# Designing a small binder for a bacterial 3'-5' exonuclease domain

A methionine on a loop of the target offers a greasy foothold in an otherwise largely polar site. The target is a bacterial 3'-5' exonuclease domain-containing protein, and its partner here is a 69-residue minibinder. All structures and binding effects below are computed predictions, not experimental measurements.

Target sequence: MSTVLVKQQKPDVFDFDLPEERLNHYLKKSVIAVDTETRGLNLRRDRLCLVQICDDEGVVSFVRFRDRTQLPFSGNTNLKKLFEAQQVMKLFHYARFDVGVMKYYLDIDINPIWCTKIASKLVRTYTDKHSLKYLVAELLEIELDKSDQMSDWAKDDLTDSQLEYAANDVRVLIPIQKKLEIILEREGRLDLAKRLFATLPLVCEMDRLGFQNIFEH

Starting binder: MLEELKKVLKMVKSDKYNKLTDEQEKLLKKAFMKLNGFEDPDLSGSGSYKDMLEELEEYSDEELEEALK

Folding the sequences together gives this model.
């Protein structure tokens, strides 16, 4: 059985940064869901194109980086203020990827962090399958539309289909977090998870400096 | 070909995707496109590469082998 997502208003699209009113809106939240889109896998070559943010009320904001000459940027943006705000939890799936991207391109030291992939690995020990696709299917009984997964996020005008795809990837995270948190607490692993999440800024710093094998024999 | 793809997927699983050669990235993308029925996406554009990395490591050897045909 699958749950049909309630149609929500279109995401608000901003260039480069959040406006002050939207920053203030998200600063009042205990958690926001976050995702990014890049040009490819290589951190230095393949720039950040999009940051997506969603809260528990379904308010979705997209921040686009349309002009490659804008990045990297190290000023005190509203994005930086939001993602460094200690009272707002930043929720990701596979946070190690997005945290690294945002540090490199926006000079943001994201904290605190919650990662659904790490949480999944701590409680869904019966499987190797910890992708967002599997979490959504198992925990929410929804199938995500993948039509625009490999589409061009750097182009001048995003289609309504691209906007909906990117919005759905963040809309599902808070419900998933709630399900995983219950299981983490039941299994006595919530504190372990929280300690692991707190290491992610350090792990991403090690990645940037090239020390990815530090704990291997 | 399957063996090279599996080597690449092992690197991805260890978060070493920044160390892939251009040929290795092309192999990942080709396999992903075939497995998901994408015909000819703009290879110069952006994409949801994070999701691609996650999903590729979850296919069986048989599925990966079929995609490489």
């Amino acid at each position: 059985m699958s749950t049909v997502l309630v149609k929500q208003q279109k995401p608000d699209v901003f260039d480069f940064d959040l406006p002050e009113e939207r920053l203030n809106h998200y600063l009042k939240k205990s958690v926001i869901a976050v995702d990014t889109e890049t040009r490819g896998l290589n951190l230095r070559r393949d720039r950040l194109c999009l940051v997506q943010i969603c809260d528990d009320e379904g308010v979705v904001s997209f921040v686009r980086f349309r002009d490659r000459t804008q990045l990297p940027f190290s000023g005190n943006t509203n994005l930086k203020k939001l993602f460094e705000a200690q009272q707002v939890m930043k929720l990701f799936h596979y946070a190690r990827f997005d945290v690294g991207v945002m540090k490199y391109y926006l000079d943001i030291d994201i904290n605190p962090i919650w990662c659904t992939k790490i949480a999944s690995k701590l409680v869904r020990t019966y499987t190797d399958k910890h992708s967002l696709k599997y979490l959504v299917a198992e925990l929410l009984e929804i199938e995500l539309d993948k039509s625009d997964q490999m589409s061009d996020w750097a182009k001048d005008d995003l289609t309504d289909s691209q906007l909906e795809y990117a919005a759905n990837d963040v809309r599902v995270l808070i419900p998933i977090q709630k399900k995983l948190e219950i299981i983490l607490e039941r299994e006595g692993r919530l504190d372990l998870a929280k300690r692991l999440f707190a290491t992610l800024p350090l792990v991403c710093e090690m990645d940037r400096l090239g020390f990815q094998n530090i704990f291997e024999h | 070909m399957l063996e090279e793809l599996k080597k690449v997927l092992k690197m991805v699983k260890s978060d070493k995707y920044n160390k892939l050669t251009d040929e290795q990235e092309k192999l990942l993308k080709k396999a992903f496109m075939k497995l998901n029925g994408f015909e000819d996406p703009d290879l110069s554009g952006s994409g949801s590469y994070k999701d691609m990395l996650e999903e590729l490591e979850e296919y069986s050897d048989e599925e990966l082998e079929e995609a490489l045909k």

That methionine is the target's M150. The starting binder contacts it from helices 2 and 3, with helix 3 supplying much of the remaining interface. Every swap is in the binder, and each variant is built on and compared with the reference, the best design so far.

## Variant 1

In which direction do K16->Q, K19->Q and G45->I push predicted binding? Nowhere; it stays about level, and the reference stands.

All three sit in loops. Glutamine at 16 keeps lysine's hydrogen bond to the target's N213, glutamine at 19 gains one to Q212, and the new isoleucine reaches M150. These gains may be offset by losses elsewhere, including the salt bridge from binder E55 to target K146.

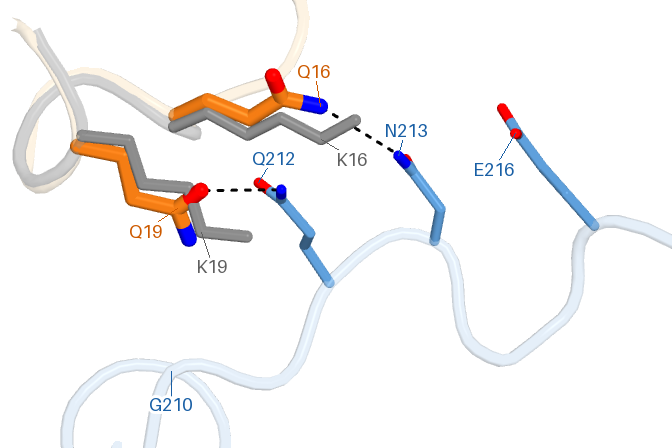
K16->Q and K19->Q near target Q212 and N213, with old side chains in gray, new ones in orange and target residues in blue. In every panel, a dashed line is a polar contact in that particular model; the text follows the consensus of the predictions, so the two can differ.

## Variant 2

Compared with the reference, do D40->Y, L53->M and E58->D improve predicted binding? Yes, and this variant becomes the reference.

In helix 3, the flexible methionine keeps leucine's contacts with the target's L41 and F97 and adds Y94. The shorter aspartate still hydrogen-bonds to target S131 and now also to K129 through the backbone, while binder E63 gains a salt bridge to K129. Loop position 40 has no lasting contact before or after. The helix swaps plausibly improve the fit, but neither is tested alone.

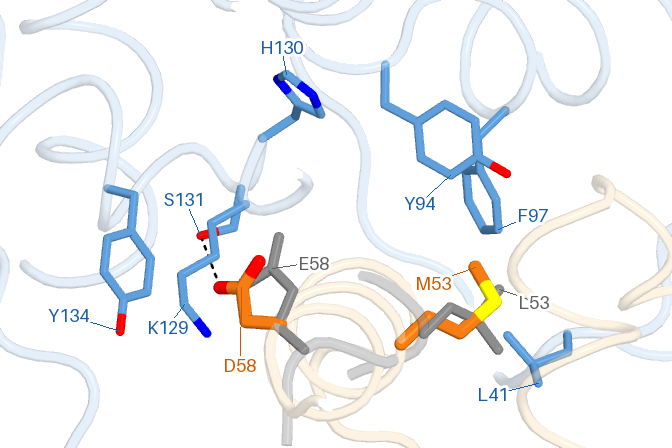
L53->M beside target L41, Y94 and F97, and E58->D beside K129 and S131.

## Variant 3

Is a variant with F32->M, K50->R and D58->E predicted to gain or lose affinity? It loses heavily and is discarded.

No reliable bound structure emerges, so only the old contacts offer clues. Binder K50, in helix 3, forms salt bridges with the target's D35 and D98 beside Y94 and F97; arginine keeps the charge but may be too broad. The other swaps remove helix 2's aromatic ring from target M150 and lengthen the acid beside S131.

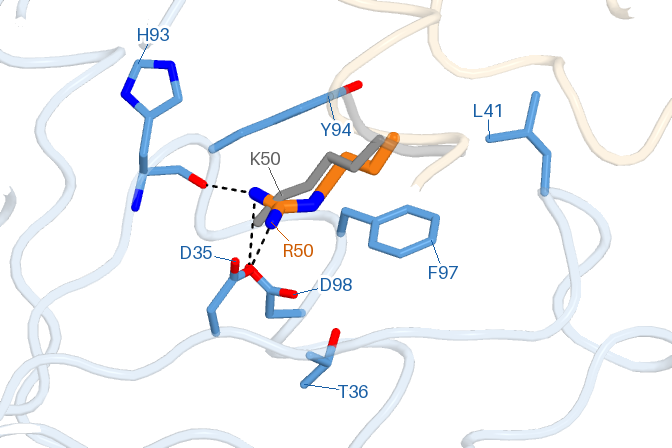
K50->R among target D35, Y94, F97 and D98.

## Variant 4

Can you tell whether D15->G, D51->K and E54->D improve predicted affinity? Yes, affinity improves, and all three carry forward.

The aspartate at 51, in helix 3, pairs with the target's K146 but lies near the like-charged D169. Lysine turns that repulsion into a salt bridge, a likely contributor. Aspartate at 54 keeps glutamate's bonds to target H93, K117 and the L132 backbone, and adds contact with Y94. The loop glycine gives up a salt bridge to target R96 but gains a backbone hydrogen bond to Q212.

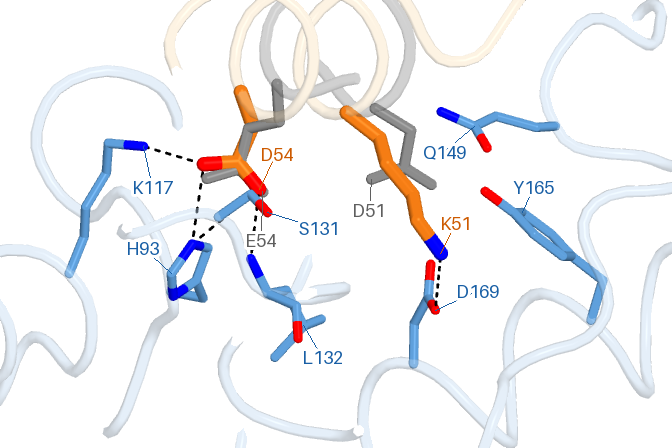
D51->K near target D169, and E54->D near H93, K117 and L132.

## Variant 5

Do Y49->F, K51->F and E55->L strengthen predicted binding? No, it gets much weaker, and the reference stays.

These swaps strip polar groups from helix 3. Position 51 trades its salt bridge with the target's D169 for contact with M150, and 55 loses its bridge to K146. Phenylalanine at 49 still lies along target R39, G40 and L41 but leaves M150. Hydrophobic side chains appear to be poor substitutes for those charge pairs.

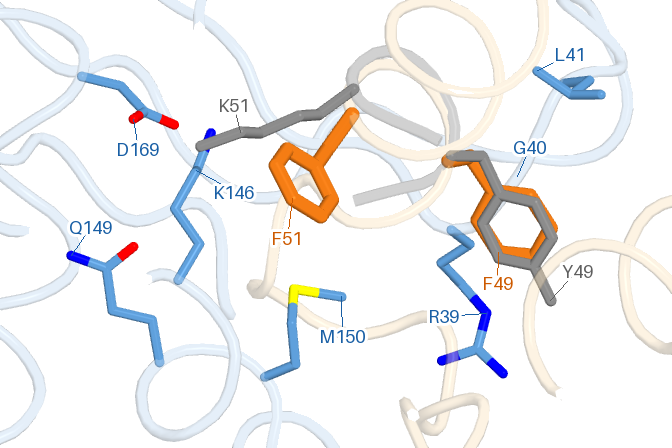
Y49->F and K51->F with target R39, L41, M150 and D169.

## Variant 6

Do N36->S, M53->R and E57->Q leave predicted binding intact? No, they impair it severely and are dropped.

The complex cannot be modelled with confidence. In the reference, helix 2's N36 hydrogen-bonds to target K146, which serine may be too short to reach. In helix 3, arginine would bring charge against the target's hydrophobic L41 and Y94, and glutamine cannot keep the salt bridge to K117. Any of these could be responsible.

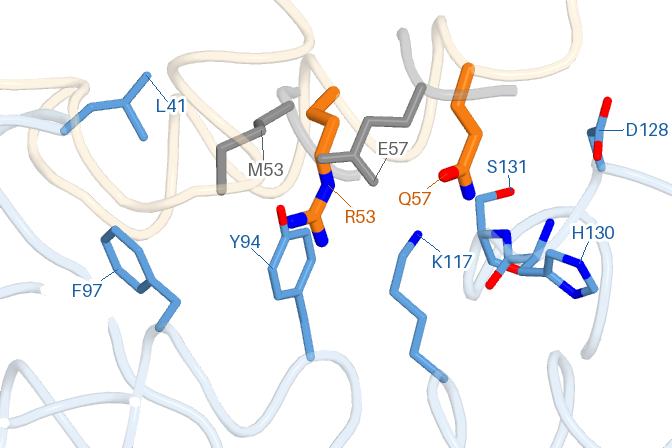
M53->R and E57->Q laid onto the earlier design's pose, near target L41, Y94 and K117.

## Variant 7

Which way do N18->Y, L43->E and D54->S move predicted binding? Sharply downward, so the reference stays.

Serine at 54 only grazes the target's H93, K117 and S131, giving up aspartate's salt bridge and hydrogen bonds. The loop tyrosine loses asparagine's bond to target Q212 but spreads over a new patch including Y104 and R208. Binder position 43 makes no stable contact either way. The loss at 54 seems the likeliest cause.

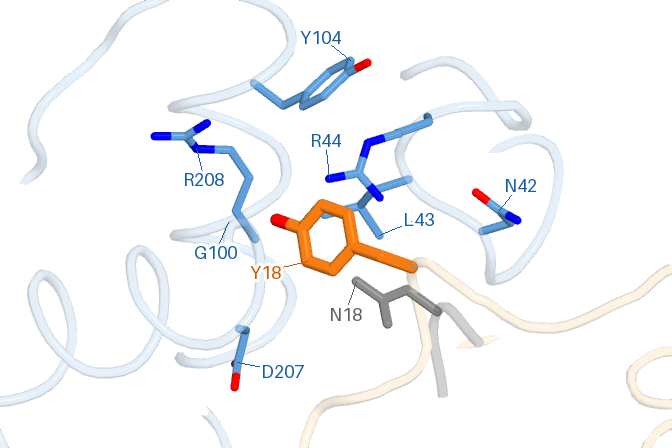
N18->Y beside target N42, Y104, D207 and R208.

## Variant 8

Against the reference, is predicted binding improved by N18->E, F32->R and D58->H? No, it declines steeply, and none is kept.

With no dependable pose, explanations are tentative. Arginine replaces a ring resting on the target's Q149 and M150, and bulky histidine may disrupt aspartate's hydrogen bonds around H130 and S131. Glutamate adds charge where the loop asparagine bonds to target Q212.

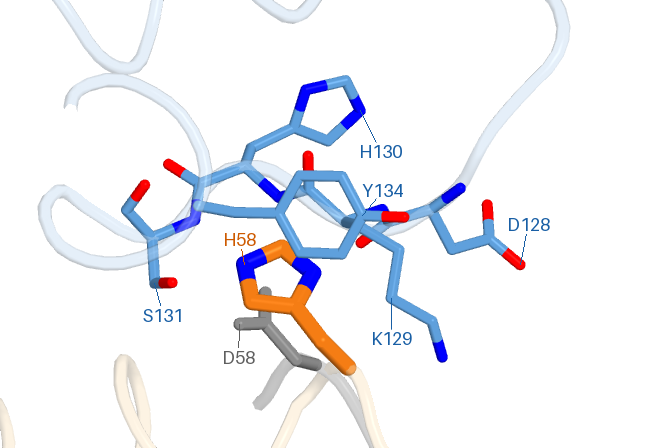
D58->H laid onto the earlier design's pose, beside target K129, H130 and S131.

## Variant 9

Do L43->G, G45->V and S48->G gain or lose predicted affinity? Neither; it is roughly conserved, and the reference is unchanged.

In this binder loop, 43 stays clear of the target and valine at 45 picks up target M150. Glycine at 48 loses serine's contacts with target Q149 but still bonds to E37, through its backbone. As in variant 1, reaching M150 from position 45 comes with no net gain.

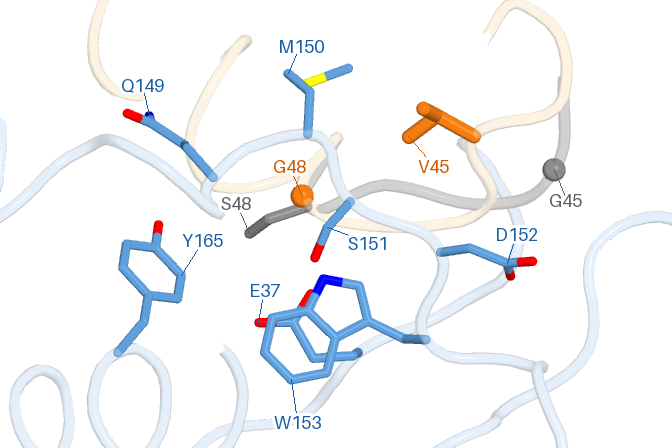
G45->V and S48->G near target E37, Q149 and M150.

## Variant 10

Would F32->W, K51->D and D58->E improve predicted affinity? No, affinity drops, and the variant is set aside.

Aspartate at 51 loses the salt bridge and faces the target's acidic D35, E37 and D169, a plausible penalty. Glutamate at 58 keeps most of aspartate's contacts but not the bond to the target's H130 backbone. Tryptophan extends helix 2's packing to target K146, though its own effect cannot be separated out.

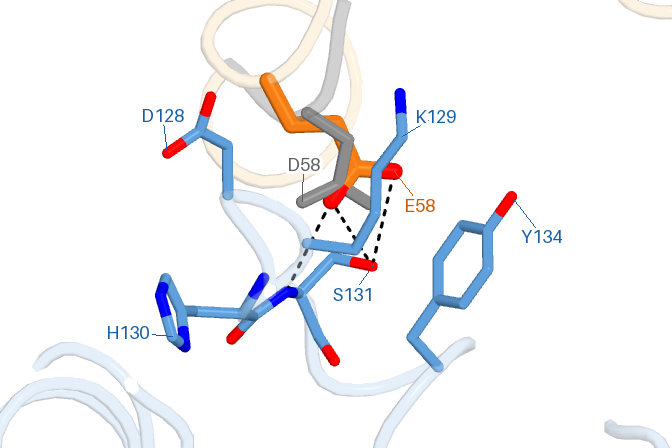
D58->E beside target K129, H130, S131 and Y134.

## Variant 11

Do K19->L, E25->Q and F32->W strengthen predicted binding? Yes, they do, making this the new reference.

In helix 2, glutamate at 25 pairs with the target's R45 but sits near the acidic D46. Neutral glutamine avoids that repulsion while hydrogen-bonding to R45 and the L41 backbone. Tryptophan shifts from phenylalanine's contacts, target Q149 and M150, to K146 and Q149. Loop position 19 only brushes the target either way. Tryptophan's presence here suggests that variant 10 suffered from its other swaps.

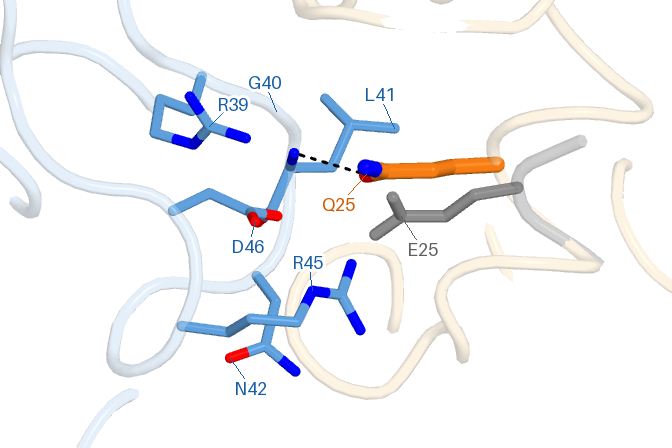
E25->Q near target L41, R45 and D46.

## Variant 12

Does predicted binding survive G45->R, M52->L and E57->F intact? No, it is badly impaired, and the reference holds.

No trustworthy pose is found. Phenylalanine cannot reproduce glutamate's bonds from helix 3 to the target's Y94 and K117, and branched leucine may fit Q149 and M150 less well than methionine. Arginine adds bulk and charge at a loop position with no regular target contact.

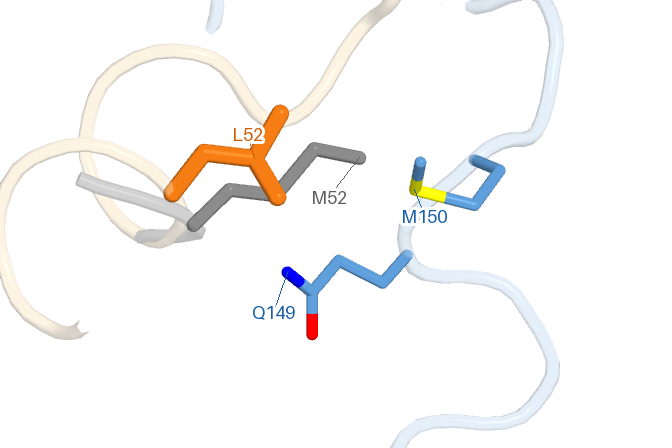
M52->L beside target Q149 and M150.

## Variant 13

In which direction do Y17->L, S48->W and Y49->L push predicted binding? Downward, so they are not kept.

Tryptophan at 48 touches more of the target, including Y165 and A166, but forfeits serine's hydrogen bonds to E37, Q149 and W153. Both leucines cover less than the tyrosines: loop position 17 loses target Y94, and 49, in helix 3, loses R39. The added bulk apparently fails to repay these losses.

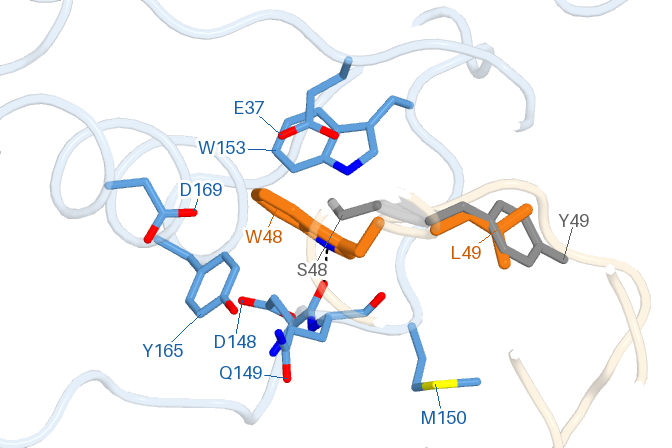
S48->W and Y49->L near target E37, Q149, W153 and Y165.

## Variant 14

Compared with the reference, is predicted binding better with L20->P, E57->I and D58->T? No, it declines greatly, and the reference remains.

Isoleucine at 57 loses the bonds to the target's Y94 and K117. Threonine at 58 still touches target K129 but loses aspartate's hydrogen bonds. The loop proline keeps a backbone bond to target R45 and adds contact with L41, so the missing acids of helix 3 are the stronger suspects.

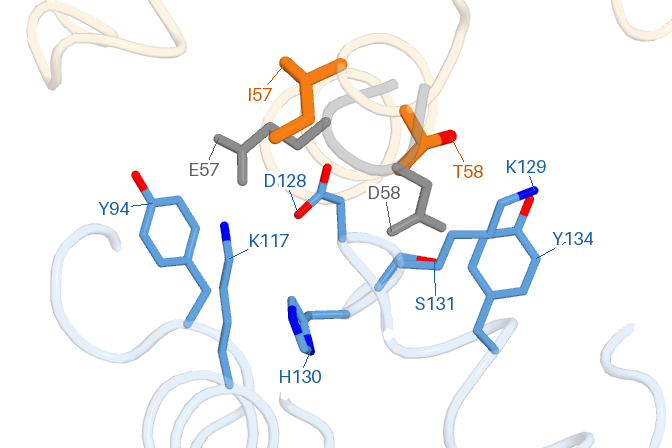
E57->I and D58->T near target Y94, K117, K129 and S131.

## Variant 15

With S46->F, G47->Y and D54->Q, does the binder gain or lose predicted affinity? It loses affinity, and the reference stays.

Phenylalanine abandons the loop serine's hydrogen bonds to the target's D152 and W153, although the neighboring tyrosine reaches M150. Glutamine at 54 reduces the salt bridge with target K117 to a hydrogen bond and loses the bonds to H93 and L132. Both polar losses probably matter.

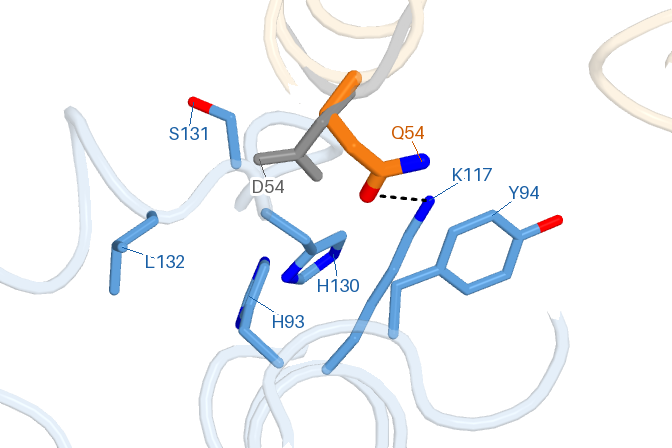
D54->Q among target H93, K117, S131 and L132.

## What this target wants

Variant 11 is the best design overall, predicted to bind far better than the start, with a confidently modelled interface. It carries D15->G, K19->L, E25->Q, F32->W, D40->Y, D51->K, L53->M, E54->D and E58->D.

Final binder: MLEELKKVLKMVKSGKYNLLTDEQQKLLKKAWMKLNGFEYPDLSGSGSYKKMMDELEDYSDEELEEALK

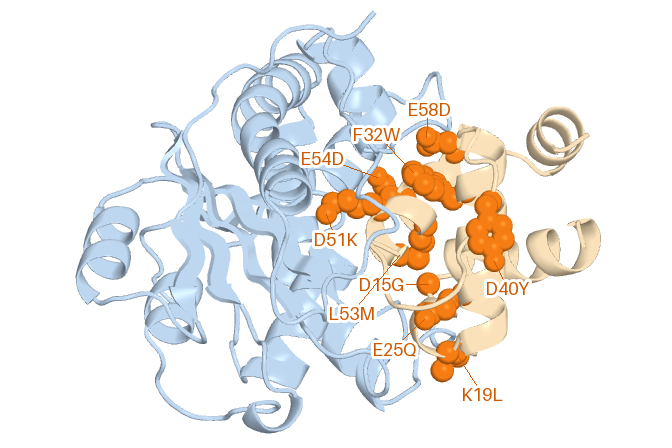
The final complex, with the target in pale blue, the binder in pale orange and side chains that differ from the start as orange spheres.

Because swaps always come in groups, each preference is an inference. The predictions favor a helix 3 that matches the target's charges. Binder K50 and K51 face the acidic cluster of D35, E37, D98 and D169. Binder D54 and E57 pair with target K117, E55 pairs with K146, and D58 hydrogen-bonds along K129 to S131.

They also favor hydrophobic cover, with binder Y17, Y49 and M53 around target L41, M33 and M52 on M150, and an aromatic ring at 32 against Q149. Neutral glutamine at 25 suits the target's adjacent R45 and D46, and small serines at 46 and 48 supply loop hydrogen bonds.

The predictions argue against an acid at 51, removing the acids at 54, 57 or 58, adding positive charge at 32 or 53, and trading hydrogen bonds or salt bridges for hydrophobic bulk.